# A minibinder against a fibronectin type III domain-containing protein

The starting design was a 77-residue minibinder, modelled lying across two patches of a fibronectin type III domain-containing protein from Actinomycetota. Every structure here, and every effect on binding, was predicted by computation and not measured.

Target, possibly one domain of the full protein: MGDRSVKLTYEIPAGVDHVVIKRRVRDGAEELAYSGNRNTFTDRGLSNGIEYRYVVICVNDAGDESAGVAIVLVPRRNLLRSPKDGARLRKAPKLAWARDAEASYYNAQLLRNGVKILSVWPKRPSYKLEKSWTFEGHKYKLKAGVYQWFVWPGYGPRAQVVYGQMLGSRSFRILG

Starting design: MFKVLEVKEILSSKKGFKAFSVKVENENGKIMTSNIMVPKDKIDNLKERDIRLMPGSPPLPEDEELIKQIVEYIKKR

Structure prediction before any mutation:
């Protein structure tokens, strides 16, 4: 999800001639967003903060359509601030994002190869990443490679688990 | 106590995974939705540890009973 845009990535099974993607905003009519044979589609010119429902339908060469698989996406500006997306770093960074004045805390998560390797709940809009840590009984080091991170604002007591919309996602690379 | 209101299959962006939207109600009646994914080859014998959060989704509560409800719902699908 991006600023006024969203990107869909999907699998195209064998026997599929093309894909049809239909989009609906709120209770509006479904509109054709894409028809073609790519396994990715980026929709642009959207309104930030608005939910868009997409249905991905596979069509074979006889014209038979699958039932479709849906997802709801919300385009939004990325409110993460540092490190810059794609930053190449020699040291563990301080992760920082825009303050949400209503937030009681945040959840920041770090992923490597699609696997969550750290989850923290700072009260400030930042978190100093360590060179090593323990998460869910496993020891991790900040090895050379590419990492992805995400932040959500949390509201009220942490035990109630109430989050707002994601503030964004970014990647950075740790150099060898 | 967290209560599962709905588990619905959604688009998976990762090969080899099925994805689900999970709607959850907290003790105060507040509703949240989180997206998860599970390996396709484990769906018929799904364990709690097989559930992964879809990147970008709000985290699920860390509540064992909630996770059990989600696992059982998916296994019945």
């Amino acid at each position: 999800m991006g600023d006024r845009s969203v990107k869909l990535t999907y699998e195209i099974p064998a026997g599929v001639d093309h894909v049809v993607i239909k989009r609906r905003v709120r209770d509006g009519a479904e509109e054709l967003a894409y028809s073609g044979n790519r396994n990715t589609f980026t929709d642009r010119g959207l309104s930030n903060g608005i939910e868009y429902r997409y249905v991905v339908i596979c069509v074979n060469d006889a014209g038979d359509e699958s039932a479709g698989v849906a997802i709801v996406l919300v385009p939004r500006r990325n409110l993460l601030r540092s490190p810059k997306d794609g930053a190449r770093l020699r040291k563990a960074p301080k992760l920082a994002w825009a303050r949400d004045a209503e937030a009681s805390y945040y959840n920041a998560q770090l992923l490597r190869n699609g696997v969550k390797i750290l989850s923290v709940w700072p009260k400030r809009p930042s978190y100093k990443l360590e060179k090593s840590w323990t998460f869910e009984g496993h020891k991790y080091k900040l090895k050379a490679g590419v990492y992805q991170w995400f932040v959500w604002p949390g509201y009220g007591p942490r035990a109630q688990v109430v989050y707002g919309q994601m503030l964004g996602s970014r990647s950075f690379r740790i150099l060898g | 106590m967290f209560k599962v209101l709905e588990v619905k299959e959604i688009l998976s962006s990762k090969k080899g995974f099925k994805a689900f939207s999970v709607k959850v109600e907290n003790e105060n009646g507040k509703i949240m939705t989180s997206n998860i994914m599970v390996p396709k080859d484990k769906i018929d014998n799904l364990k709690e540890r097989d559930i992964r959060l879809m990147p970008g989704s709000p985290p699920l509560p860390e509540d064992e009973e909630l996770i059990k409800q989600i696992v059982e719902y998916i296994k019945k699908r």

On the first patch, binder L11 nestled among target L8, Y10, V56, V69 and I71 and made a backbone-to-backbone hydrogen bond with A70. Nearby, binder K15, G16 and K40 gathered around target E11. On the second, a proline-rich binder loop lay over target F150, W152, V161 and Y163, while binder F2, N26 and K30 met the target loop running from Q160 to V162.

Each step made one or two substitutions in the current lead, meaning the best binder up to that point.

## The binder loop beside target Y10 and E11

Step 1 combined I10→M with L11→F and was predicted to be deleterious. Binder I10 had only grazed target V69, A70 and I71, whereas L11 sat well within the hydrophobic cluster. The variant could not be placed reliably, so its contacts were unknown and neither substitution could be blamed alone.

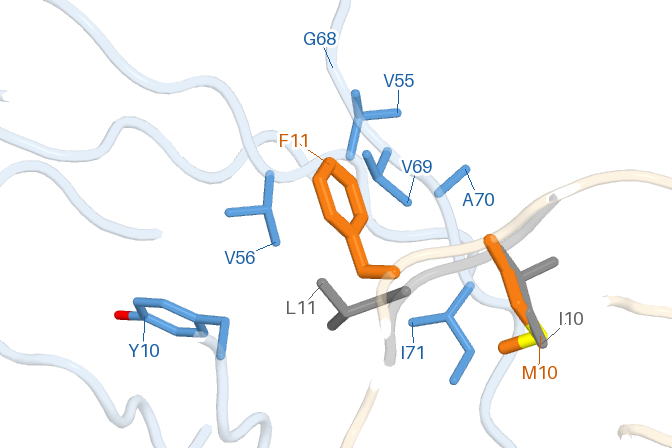
I10→M and L11→F are overlaid on the earlier pose near target Y10, V56, V69 and I71, with old side chains gray, new ones orange and target residues blue. In every panel, a dashed line is a polar contact in that particular model; the text counts only contacts that most of the models share.

Step 2, K15→P, was predicted to be strongly beneficial, and the variant became the current lead. Lysine and proline both rested against target E11, so the contacts did not explain the gain. Proline restricts the backbone, and it may have held this loop in a shape suited to the target, which could matter more than a positive charge beside a glutamate.

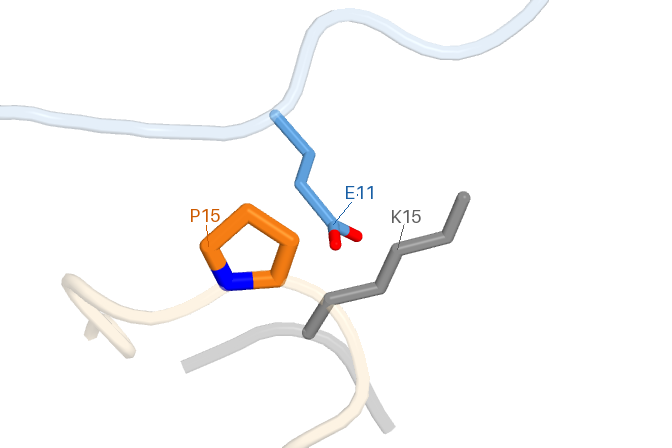
K15→P is shown beside target E11.

Step 3 made S12→T, with a strongly deleterious predicted effect. The serine had only brushed target T9 and Y10, yet the threonine variant had no dependable binding pose. Threonine branches close to the backbone and might have strained the loop next to binder L11.

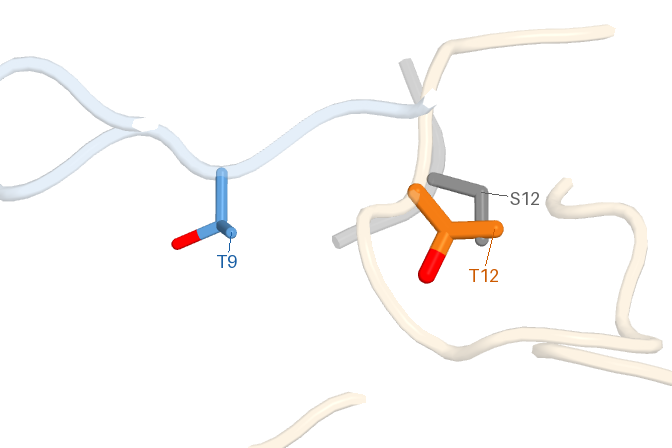
S12→T is shown next to target T9.

## The binder's N-terminus and outlying loops

In step 4, F2→Y and K14→E together were predicted to be strongly deleterious. Binder F2 had leaned on target V161, while K14 had no consistent partner. The variant's placement was uncertain. A new negative charge in the loop facing target E11 could have been unfavorable, but this step did not separate the two substitutions.

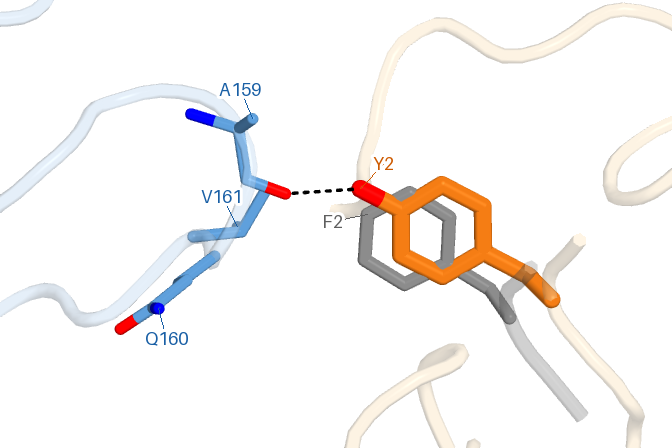
F2→Y appears with target A159, Q160 and V161.

Step 5 paired P15→K with R52→K, and the prediction was strongly deleterious. Position 15 still touched target E11, but K52 lacked the arginine's faint contact with target N113, G114 and V115. Elsewhere, binder L53 left target W152, and binder E62 lost its salt bridge to target K116 and its hydrogen bond to S119. Given step 2, removing the proline probably contributed.

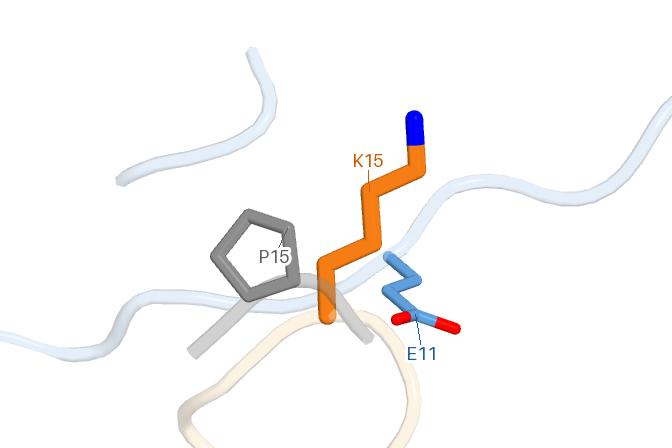
P15→K is drawn alongside target E11.

## The surface around target W152, V161 and Y163

Step 6 introduced P58→F and P59→F, a pair predicted to be highly deleterious. Both prolines had lain against target Y163, and P59 also against W152. No reliable pose emerged with the phenylalanines. Proline rings stack well on aromatic faces while stiffening a loop, so the larger residues may have cost both fit and shape.

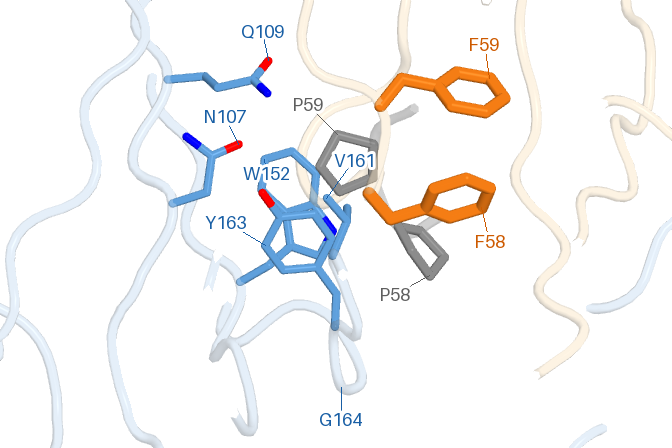
P58→F and P59→F are overlaid on the earlier pose near target W152, V161 and Y163.

F2→V, in step 7, was predicted to be strongly deleterious. Phenylalanine had reached target V161, and with valine the complex could not be modelled with confidence. The short, branched side chain plausibly could not span the same distance.

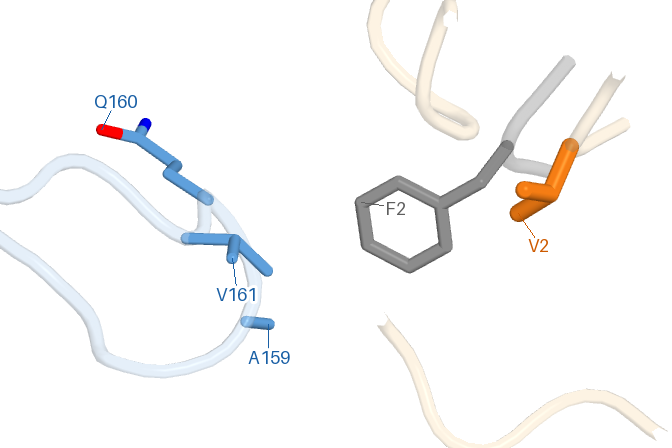
F2→V is shown facing target A159, Q160 and V161.

Step 8 tested P59→N, which came out as strongly deleterious in the prediction. Asparagine kept contact with target W152 and Y163 and even added a hydrogen bond to N107. However, binder P55 came off target F150, and binder L11 lost its backbone bond to target A70. This suggested that the proline helped position the binder as a whole, a role the new hydrogen bond could not replace.

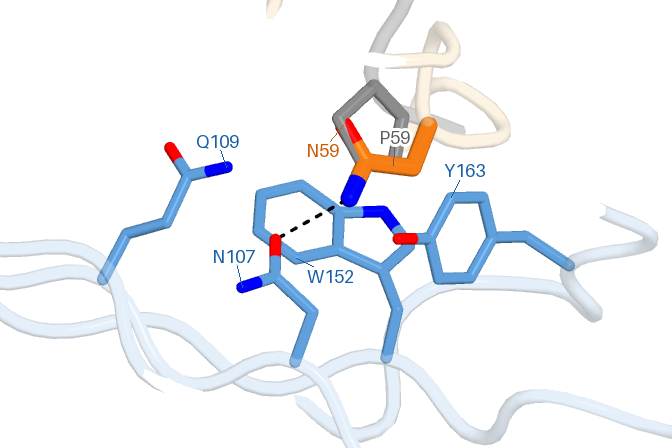
P59→N appears among target N107, Q109, W152 and Y163.

## The target loop around Q160

Step 9 joined F2→Y with R52→K and was predicted to be beneficial, so both were carried forward with P15 in the current lead. Where phenylalanine had rested on target V161, tyrosine lay against Q160 and hydrogen-bonded to the V161 backbone. Binder N26 also settled against target Q160 and V162, and the backbone of binder E27 bonded to Q160. Meanwhile K52 had no steady partner, binder P55 left target F150, and binder E62 lost its links to target K116 and S119.

Tyrosine offers a ring for packing and a hydroxyl for exposed backbone, which made it a plausible source of the gain. Neither substitution was tested alone, though, and each had appeared in an unfavorable pair, in steps 4 and 5.

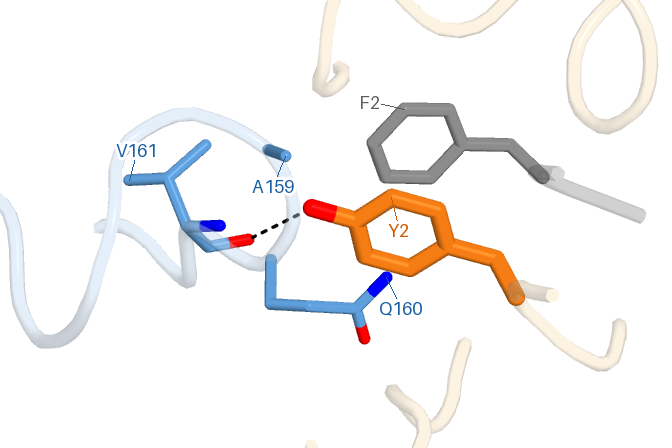
F2→Y is drawn against target A159, Q160 and V161.

For step 10, S12→N plus N26→D, the predicted effect was strongly deleterious. Binder S12 had made only glancing contact, but N26 had hydrogen-bonded to the target Q160 backbone and touched Q160 and V162. The variant gave no trustworthy pose. Aspartate lacks asparagine's hydrogen-bond donor and adds a charge, which may have hurt, although step 3 showed that position 12 was sensitive too.

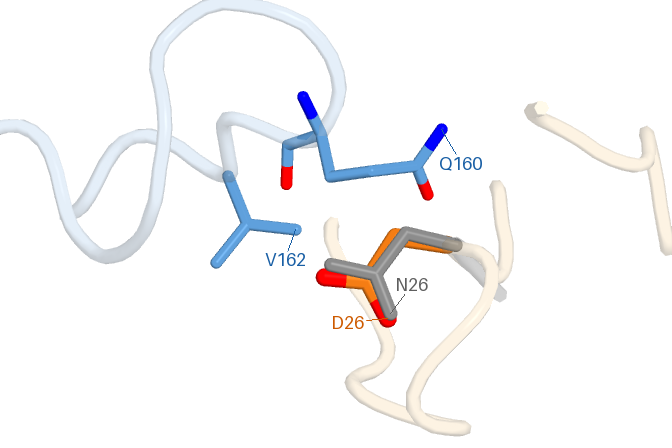
N26→D is overlaid on the earlier pose beside target Q160 and V162.

Step 11, Y2→W, was predicted to be highly deleterious. Tyrosine had engaged target Q160 and V161, whereas the tryptophan variant could not be confidently placed. The bulkier ring has no hydroxyl and probably could not reproduce that geometry.

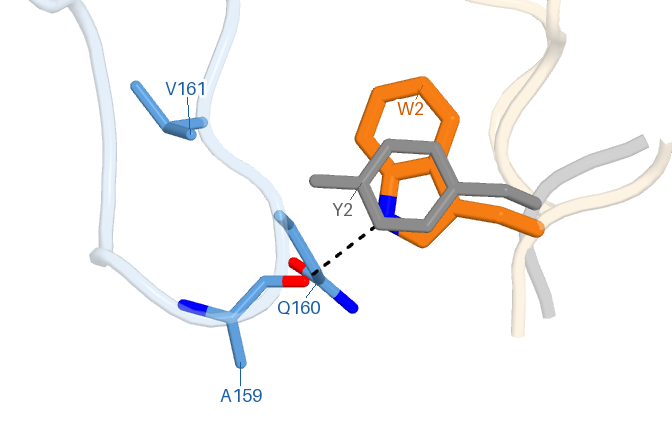
Y2→W is shown near target A159, Q160 and V161.

## The hydrophobic cluster around target V56 and V69

Step 12 made L11→F on its own and was predicted to be deleterious. Phenylalanine retained the backbone bond to target A70 and the contacts with Y10, V56, V69 and I71, but it exchanged L8 for T9. A flat ring apparently fitted this site less well than leucine's branched tip, which may also account for part of step 1.

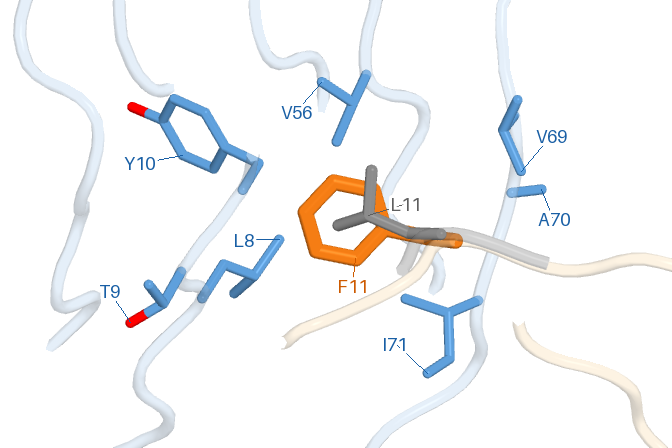
L11→F sits among target L8, T9, Y10, V56, V69, A70 and I71.

With L11→Y in step 13, the prediction was strongly deleterious. Of leucine's partners, tyrosine kept only target V69, and the backbone bond to A70 disappeared. Binder I10 also lost target I71, while binder G16 and K40 lost their hydrogen bond and salt bridge to target E11. Burying a hydroxyl among nonpolar residues is costly, and it may have pushed the whole loop away.

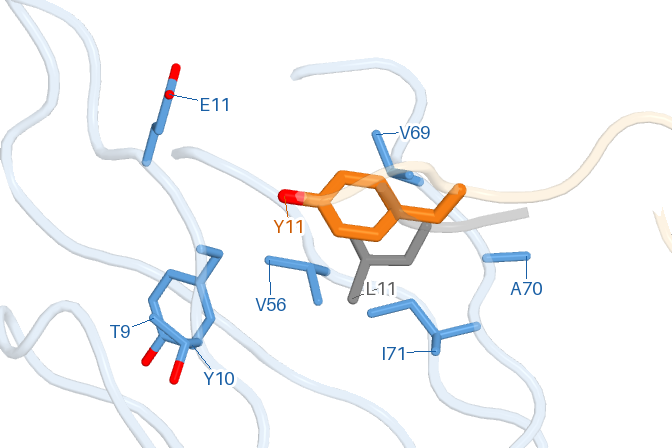
L11→Y is shown with target Y10, E11, V56, V69, A70 and I71.

## Packing along target V161, V162 and Y163

Step 14 combined Y2→M and P61→V, which were predicted to be strongly deleterious. Both original residues had engaged target V161, tyrosine by a hydrogen bond and proline by packing. The variant's pose was unresolved. Loss of the hydroxyl, a looser proline-rich loop, or both could have been responsible.

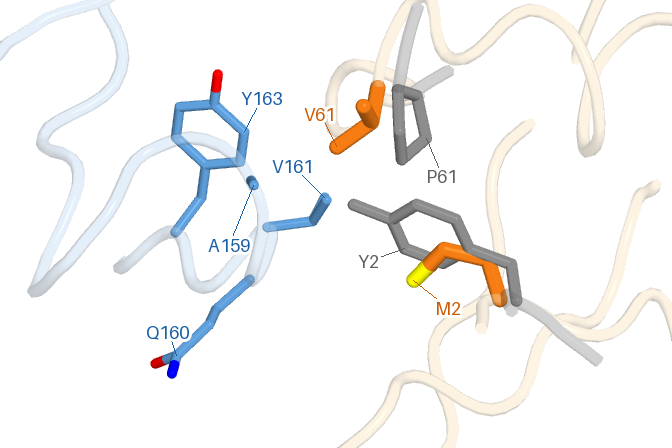
Y2→M and P61→V appear around target Q160, V161 and Y163.

K30→I and M32→F, made together in step 15, had a highly deleterious predicted effect. From the binder's third strand, K30 had touched target V162, and M32 both V162 and Y163. No credible pose was found afterwards. Two flexible side chains had given way to stiffer ones that perhaps could not follow this surface, but their separate effects were unknown.

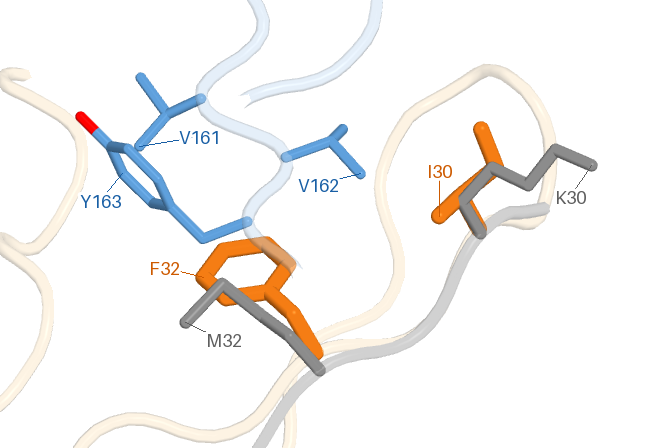
K30→I and M32→F are drawn beside target V161, V162 and Y163.

Step 16, M32→A, was predicted to be strongly deleterious. Alanine scarcely reached target V162 and Y163, and binder N26 stopped packing against target Q160. Methionine's length seemed necessary to fill this part of the interface.

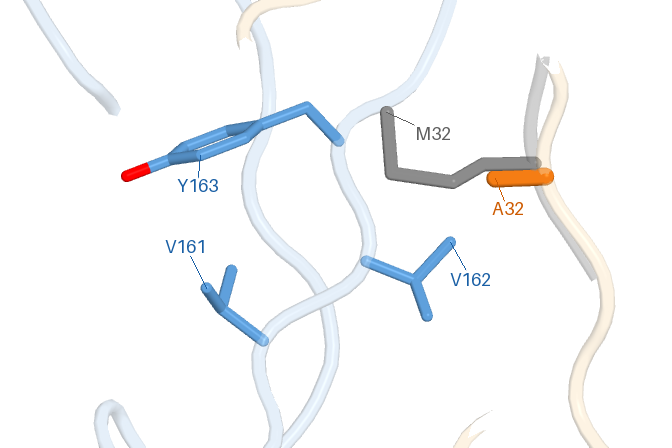
M32→A is shown opposite target V161, V162 and Y163.

Step 17 paired P15→K with M32→F, and the result was predicted to be strongly deleterious. Lysine still touched target E11, but binder G16 lost its backbone bond to that residue. Phenylalanine kept target V162 and lost Y163, and binder N26 no longer packed against target Q160 or V162. New contacts from binder Y2 to target A159, and a new hydrogen bond from binder E27 to target Q160, did not compensate. Both patches changed, so either substitution could have contributed.

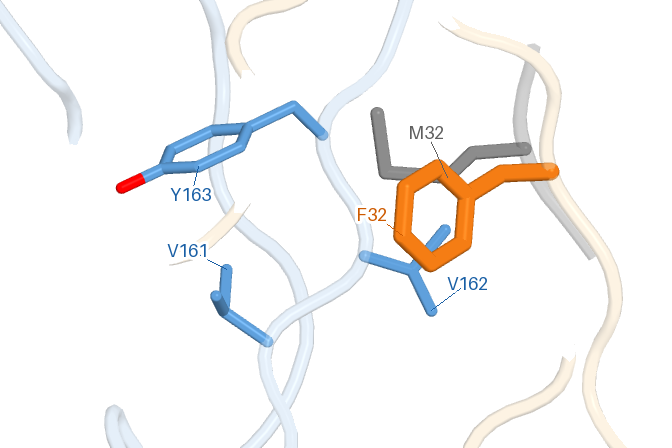
M32→F appears with target V161, V162 and Y163.

## The whole interface

The best design overall came from step 9. It carried F2→Y, K15→P and R52→K, which together were predicted to be strongly beneficial relative to the start, and its interface was modelled with confidence.

Final design: MYKVLEVKEILSSKPGFKAFSVKVENENGKIMTSNIMVPKDKIDNLKERDIKLMPGSPPLPEDEELIKQIVEYIKKR

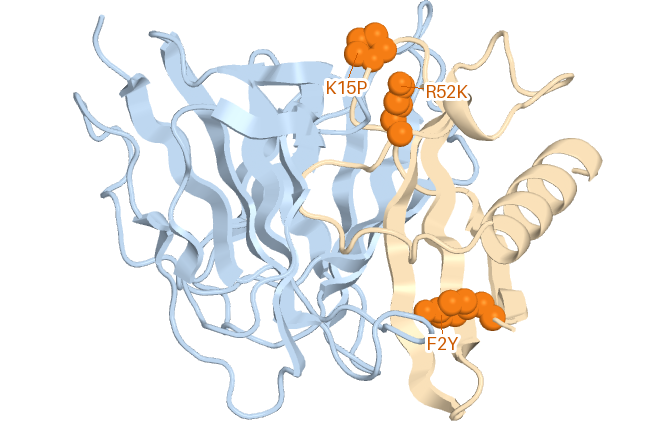
The final complex has the target in pale blue and the binder in pale orange, with the side chains from F2→Y, K15→P and R52→K as orange spheres.

On the first patch, the predictions favored leucine at binder position 11, filling the target's hydrophobic cluster while its backbone paired with target A70. They also favored serine at 12 and proline at 15, with binder G16 and K40 holding target E11.

On the second patch, they favored prolines at binder positions 58 and 59 against the target's W152 and Y163 surface, and a long, flexible methionine at 32 against target V162 and Y163. Tyrosine at 2 and asparagine at 26 supplied hydrogen bonds to the target's loop backbone, flanked by binder K30 and P61. Support for binder N26, K30, P58 and P61 came only from paired substitutions, as did the preference for tyrosine over phenylalanine, and K52 had no demonstrated benefit of its own.

The predictions argued against aromatic residues at binder position 11, threonine at 12, valine or tryptophan at 2, and alanine or probably phenylalanine at 32. They also disfavored giving up the prolines at 15 and 59, even when the replacement offered a complementary charge or an extra hydrogen bond.